The starting design was a 65-residue minibinder of three helices, modelled against a DUF3806 domain-containing protein from Micrococcales, in a sequence that may represent just one domain. All the structures and binding outcomes that follow were computed, and none was measured.

Target sequence: MGILQRWRRRDDDGDHGEVAGRPVDDADLEHVEEVAARPLTGEEEARLESYRLRYAKHDIDPADLASIARAWSAALGRDDEAEAAEVVTVVATAVGDHLVGTGYRWVVSTDPFGTDLAVEPPRRGVPVVVRTLVAVRWMQREQGWIENVVGHLARAARR

Starting design: MKYTKEEILEIFKERKKFLDKIEGPSDFSQAYAIKKLLEAAEKAEEADDDKKLRSILALMEIIEQ

Predicted structure:
Amino acid sequence: MGILQRWRRRDDDGDHGEVAGRPVDDADLEHVEEVAARPLTGEEEARLESYRLRYAKHDIDPADLASIARAWSAALGRDDEAEAAEVVTVVATAVGDHLVGTGYRWVVSTDPFGTDLAVEPPRRGVPVVVRTLVAVRWMQREQGWIENVVGHLARAARR
Amino acid sequence: MKYTKEEILEIFKERKKFLDKIEGPSDFSQAYAIKKLLEAAEKAEEADDDKKLRSILALMEIIEQ
Repeated sequence: MGILQRWRRRDDDGDHGEVAGRPVDDADLEHVEEVAARPLTGEEEARLESYRLRYAKHDIDPADLASIARAWSAALGRDDEAEAAEVVTVVATAVGDHLVGTGYRWVVSTDPFGTDLAVEPPRRGVPVVVRTLVAVRWMQREQGWIENVVGHLARAARR
Repeated sequence: MKYTKEEILEIFKERKKFLDKIEGPSDFSQAYAIKKLLEAAEKAEEADDDKKLRSILALMEIIEQ
């Protein structure tokens, strides 16, 4: 859903603001910017499980960061943009599952740009939108990040 | 195929306007990812790399579901 939809005005004949209630002050809205997290629905859990079924194709064991790193390196070596959605999704799911093993939990995170699966640390902290993490690194063709970044996130969960 | 190059560039322009209104996003948020993808889109446009522009839009669609 694009930014345009948030700004679209209906300047045809329609009236709005007919809600019988108090007007919303601009000052009250200035601090609406936030990240919201919620539990997965059953459908979202099934979708996550469908991603996990792809681990075998990529020789991924989410408990083993080296296996995730090998799948990543192989995908970069193929350098096939048609694989982007598959690689980003499978690697992100594996990183998320690895972090859950260290104390994170799966949630659905919403911010101004959208809603996606994320893993939330066990204490106060920002949910990690795992496809975001991976997609940026796919675009950059970054190698060698998985054990370092994921290890850092796992240590942060323990404090 | 779904979008012309001009439509893709317009989508990036609108996302940039929205992103410019947000103060420094977290490294792990969708806003941060959009910021990095838009930076890459600027370079792809300068290089006249249509395949790269389409790849960037596809990645944005993946993370914005």

The binder's F18, L19, I22, A31 and I34 gathered around F113, in a target loop. Binder F28 lay against the target's V128 and L153, pairing backbones with V129. The binder's second helix ran along target T132, V136 and M139, while its third reached E81, A85, R131, W138 and M139.

The first mutant, L to E at position 59 with I to V at position 63, was predicted to bind more weakly than the start. L59 had rested on the target's W138 and M139, and I63 on its R131, but the mutant could not be placed reliably. A charge on that hydrophobic patch is a plausible cause, though the mutations were not separated.

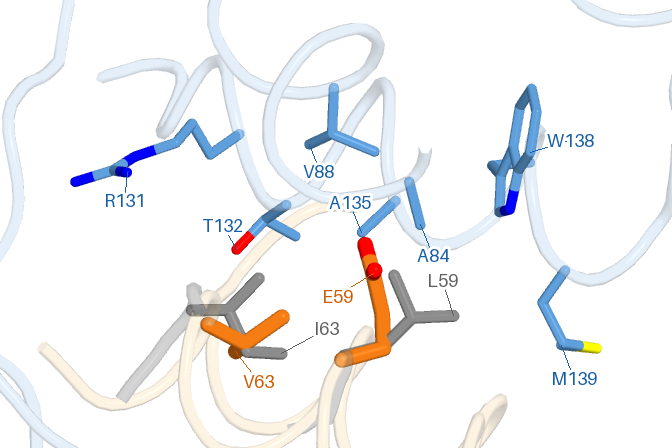
L59E and I63V laid onto the earlier pose near target R131, W138 and M139, with old side chains gray, new ones orange and target residues blue. Only one of the repeated predictions is pictured each time, with dashes for its possible hydrogen bonds; the discussion ignores those that don't recur across predictions.

L to F at position 59 reduced predicted binding. Again the docking was uncertain. Phenylalanine is hydrophobic too, so the spot beside target W138 and M139 may have depended on leucine's shape.

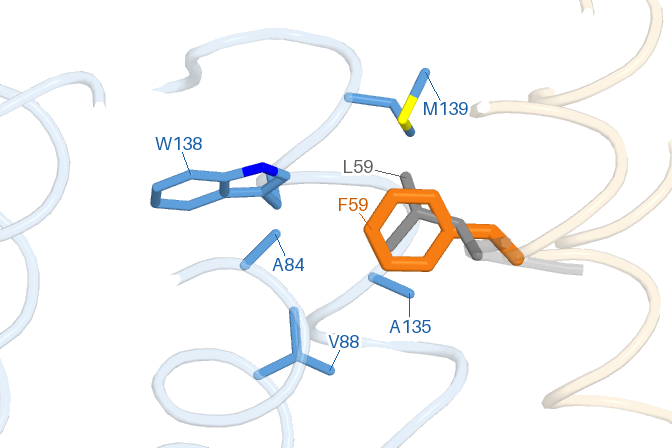
L59F with target A135, W138 and M139.

Pairing L to I at position 19 with F to Y at position 28 put the mutant below the working design, still the original, in predicted binding. No dependable pose emerged. Altered branching beside target F113, or a hydroxyl near target V128 and L153, could each have been responsible.

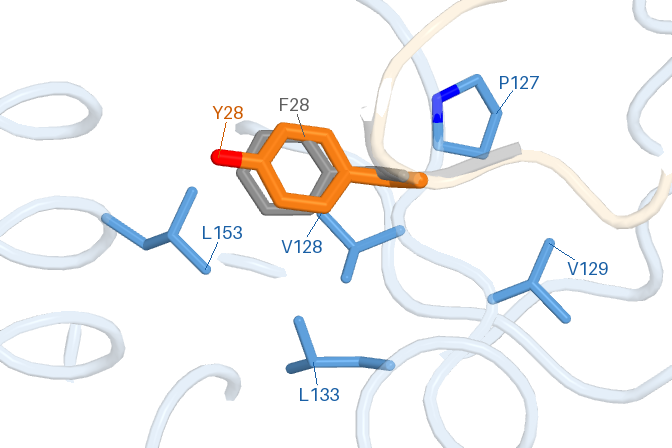
F28Y with target V128, V129 and L153.

Relative to the working design, K to W at position 21 made the modelled interaction weaker. This first-helix lysine had no consistent partner on the target, and the mutant had no clear placement, so contacts offer no explanation.

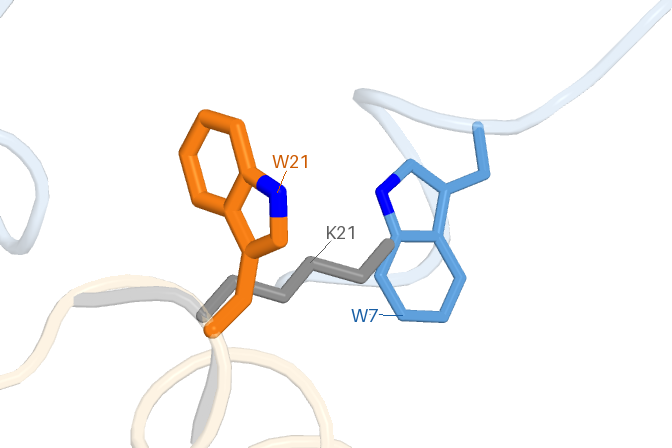
K21W laid onto the earlier pose, with target W7.

With L to F at position 37, the binder was expected to bind far better. The second-helix leucine had touched only target M139, whereas the ring also covered A135 and V136, probably filling that hydrophobic surface more completely. The binder shifted, and its R15 now met target F113 and hydrogen-bonded to that residue's backbone. Binder F28 gained target V149 but lost V128 and the pairing with V129, and binder Q30 lost its bond to target D111. This became the working design.

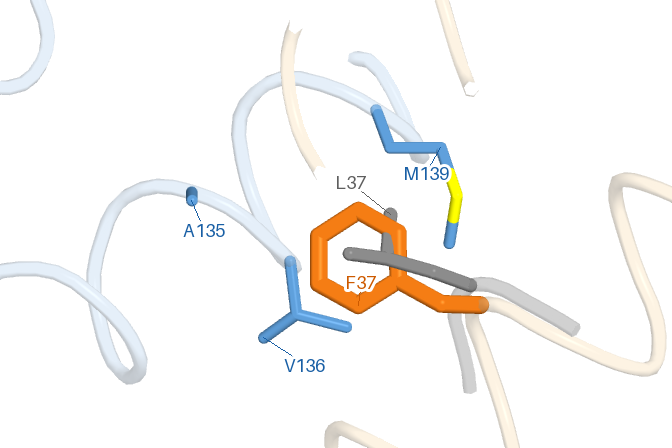
L37F with target A135, V136 and M139.

The next mutant added F to K at position 18 and Q to Y at position 30, and it was the stronger predicted binder. F18 had lain against target P112 and F113; the lysine kept F113 and hydrogen-bonded to the P112 backbone. Q30 had contacted target F113, V129 and T132, with a hydrogen bond to T132. The tyrosine spread across F113, G114, D116 and T132, and its backbone bonded to target D111. As the pose moved, binder I22 returned to that target loop, while binder R15 lost its hydrogen bond. Both side chains combine nonpolar length with a polar tip, which may suit this loop, but neither can be credited alone. Both were kept.

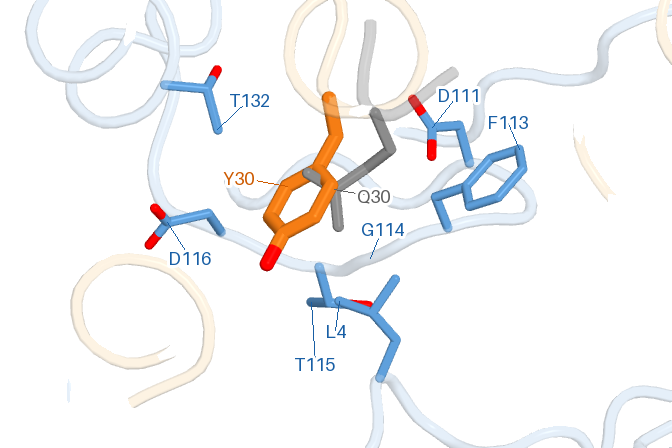
Q30Y with target D111, F113, D116 and T132, the old binder laid onto the new pose.

A to G at position 31 did not appreciably alter predicted binding. The methyl group's contact with target F113 disappeared while the backbone bond to target D111 survived, suggesting that the methyl contributed little. Alanine stayed.

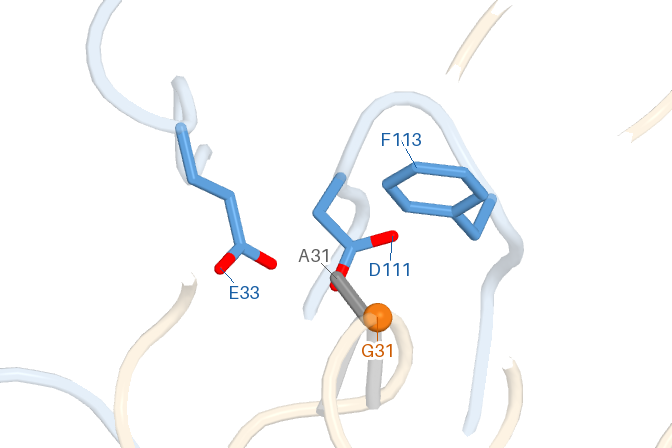
A31G with target D111 and F113, the old binder laid onto the new pose.

The prediction for E to K at position 64 fell below the working design. The pose moved, yet neither side chain, near the binder's C-terminus, held a lasting target contact. The charge reversal may have mattered, but the contacts do not show how.

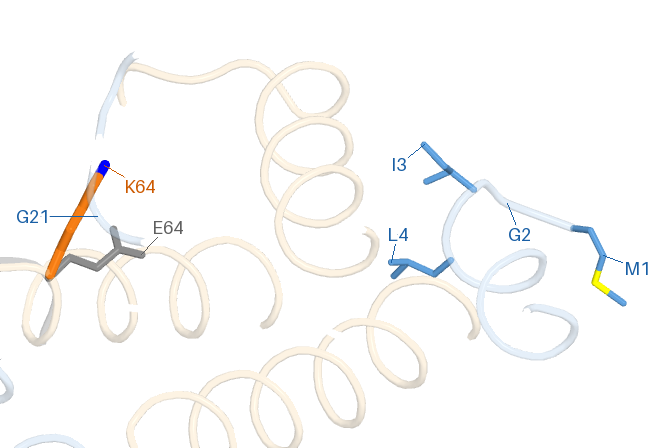
E64K with target M1, G2, I3 and L4.

Compared with the working design, A to V at position 33 made the computed interaction far weaker. The alanine had sat against target T132, and with valine no convincing pose was found. A branched side chain probably lacked room where the helices met.

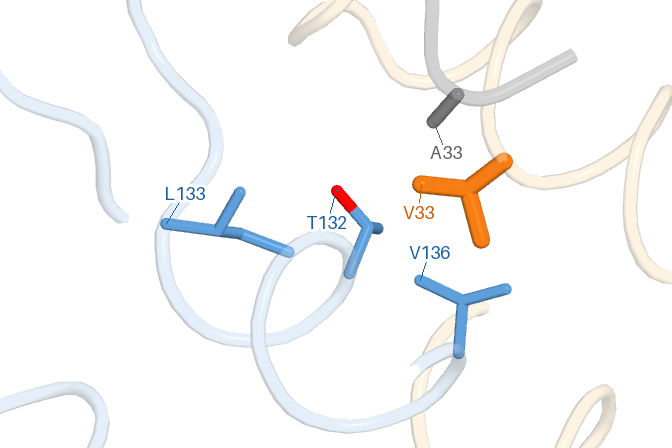
A33V with target T132, L133 and V136.

Carrying F to L at position 28 and E to F at position 64, the binder was expected to bind far worse. F28 had been lying on target V128, L133 and L153, its backbone again paired with V129; leucine only grazed that region. Position 64 still had no regular partner. The binder moved, losing the bonds from its K18 to target P112 and its Y30 to target D111. Removing the ring may have loosened an anchor, but the blame cannot be assigned to either mutation.

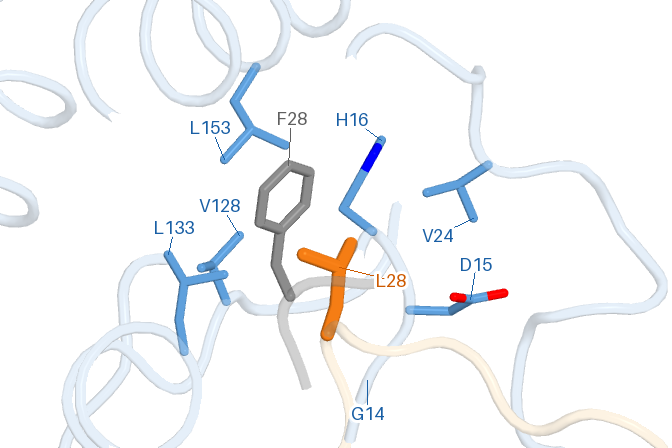
F28L with target V128, L133 and L153.

A mutant with K to E at position 36 was neither stronger nor weaker in the prediction. Both side chains leaned on target V136, presumably through their nonpolar stems, leaving the charge unimportant. Lysine remained.

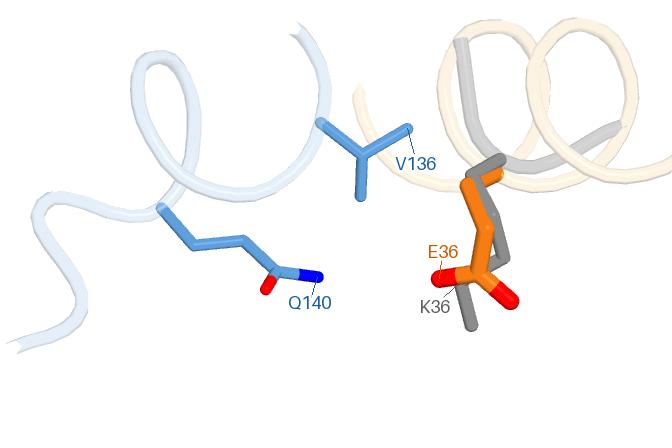
K36E with target V136 and Q140.

E to Y at position 64 sharply reduced predicted binding. Unlike the glutamate, the tyrosine found a partner, target W7. But the pose shifted, and despite small gains elsewhere, binder K18 and I22 lost contacts with target P112, and binder A31 lost its bond to target D111. Every replacement of E64 had fared worse, hinting that its negative charge helped indirectly.

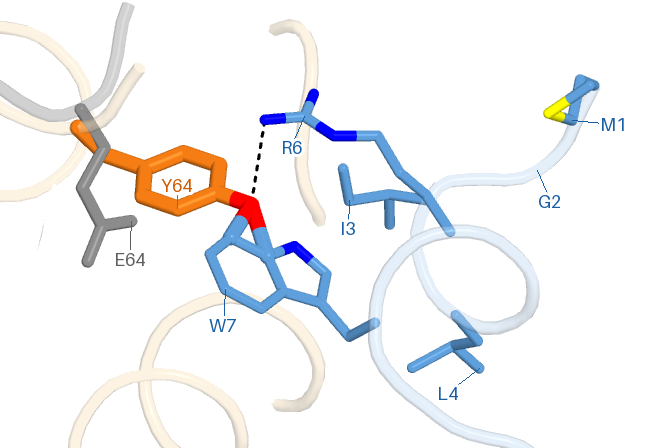
E64Y with target L4, R6 and W7.

Together, K to Q at position 21 and K to L at position 36 came out level with the working design in predicted binding. The glutamine merely brushed target E30 and H31, and the leucine took over the contact with target V136, again suggesting that a nonpolar stem sufficed there. The pose shifted and binder I22 left target P112. Neither mutation was kept.

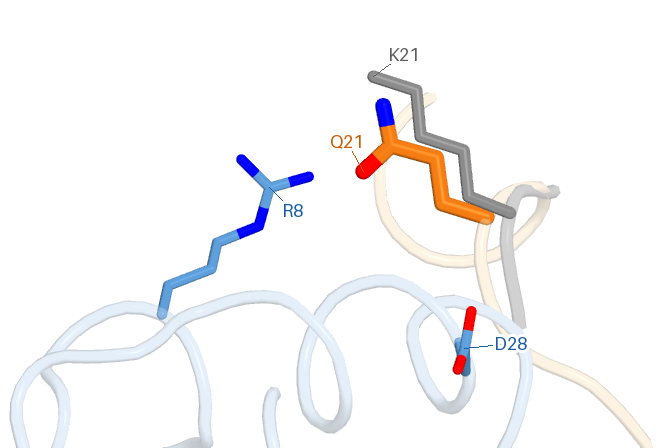
K21Q with target R8 and D28.

Relative to the working design, G to P at position 24 made the modelled interaction stronger. Neither residue held a contact with the target, but the pose adjusted and the binder's neighboring P25 reached target V35. Proline restricts the backbone, so it may have steadied the loop leading to binder F28. This mutation was carried forward.

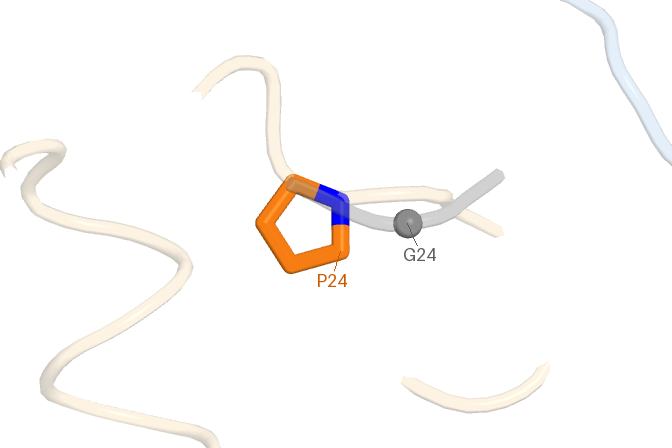
G24P, with the old binder laid onto the new pose and no target residue close enough to draw.

With A to L at position 31 and L to V at position 59, binding was expected to be far worse. L31 kept alanine's contacts with target D111 and F113, but the shorter V59 gave up target W138 and M139 and touched only A135. Binder K18 lost its bond to target P112, Y30 left target D116, and I34 left target F113. Crowding at position 31, an underfilled site at 59, or both could account for this.

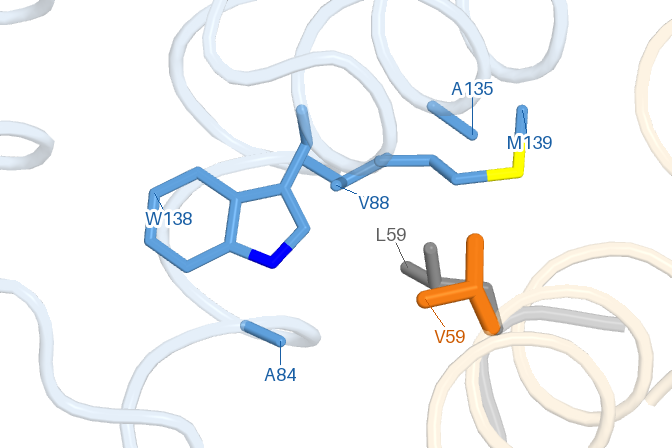
L59V with target A135, W138 and M139.

The mutant with S to D at position 26 was predicted to bind about as well as the working design. Aspartate touched target V126 just as serine had. In a shifted pose, binder K18 gained packing on target P112 while binder P25 lost target V35. The charge brought no evident benefit, and serine stayed.

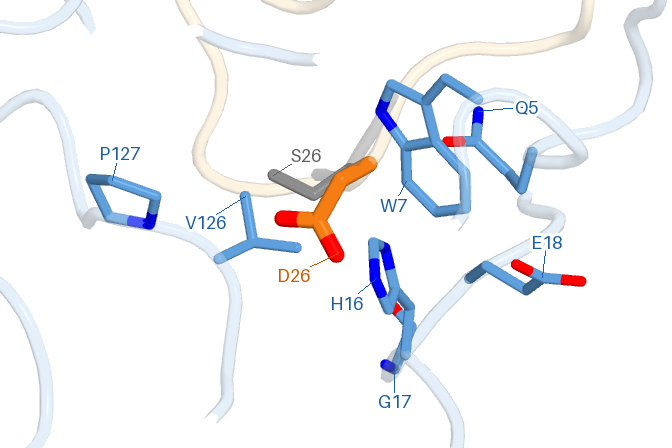
S26D with target V126 and P127.

K to E at position 36, now in the design carrying P24, again left predicted binding essentially unchanged. The pose moved, but the contact with target V136 persisted, and the mutation was not adopted.

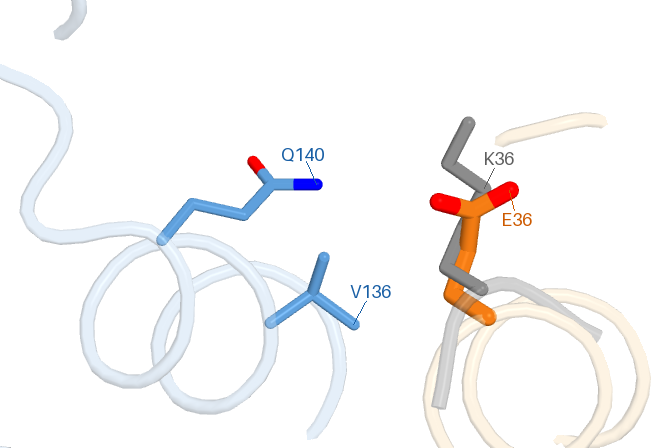
K36E with target V136 and Q140.

The prediction placed S to P at position 26 above the working design. Proline kept the contact with target V126. Binder R15 gained target F113 and binder F28 gained target V149, while binder I22 and P25 lost target P112 and V35, respectively. Since aspartate had made no difference here, proline's nonpolar ring or its stiffening of the loop may have been what helped. It was kept.

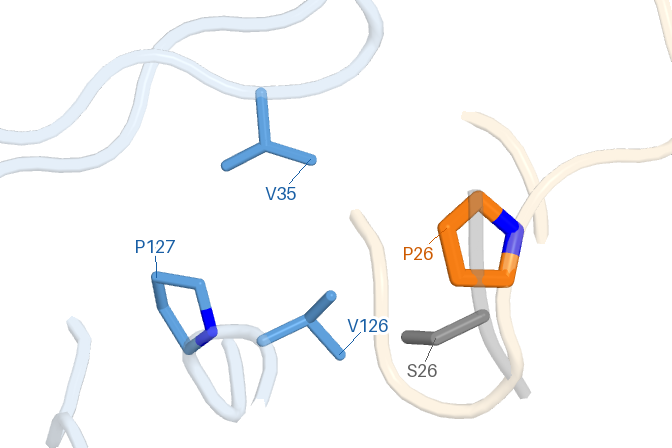
S26P with target V35, V126 and P127.

That mutant was the best design overall, combining F18K, G24P, S26P, Q30Y and L37F. It was predicted to bind far better than the start, with a confidently modelled interface.

Final design: MKYTKEEILEIFKERKKKLDKIEPPPDFSYAYAIKKFLEAAEKAEEADDDKKLRSILALMEIIEQ

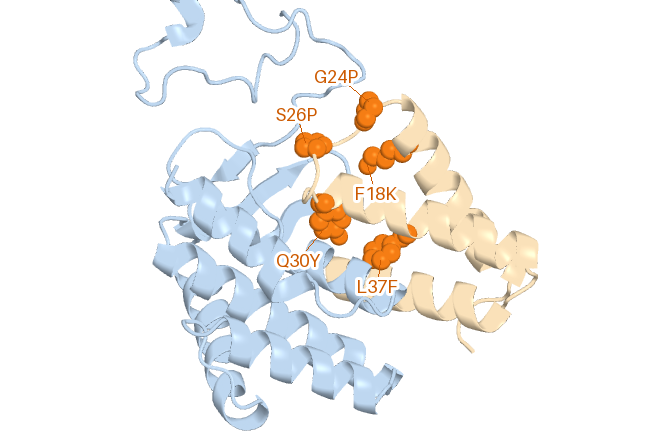
The final complex, with the target pale blue, the binder pale orange and side chains that differ from the start as orange spheres.

So what did this target want? The predictions favored hydrophobic coverage of its helix, with phenylalanine at binder position 37 across A135, V136 and M139, leucine at 59 against W138 and M139, and a small alanine at 33 beside T132. Around target F113, they favored the binder's K18 and Y30 as a pair, making hydrogen bonds to the target loop amid packing from R15, L19, I22 and I34. In the binder's own loop, they favored prolines at 24 and 26, leading to F28 on target V128, L133, V149 and L153, although F28 was only ever replaced alongside another mutation.

Binder position 36 tolerated either charge or leucine, and 31 tolerated glycine. The predictions argued against valine at 33, tryptophan at 21, reshaping L59, and replacing E64, even with a residue that made a new contact.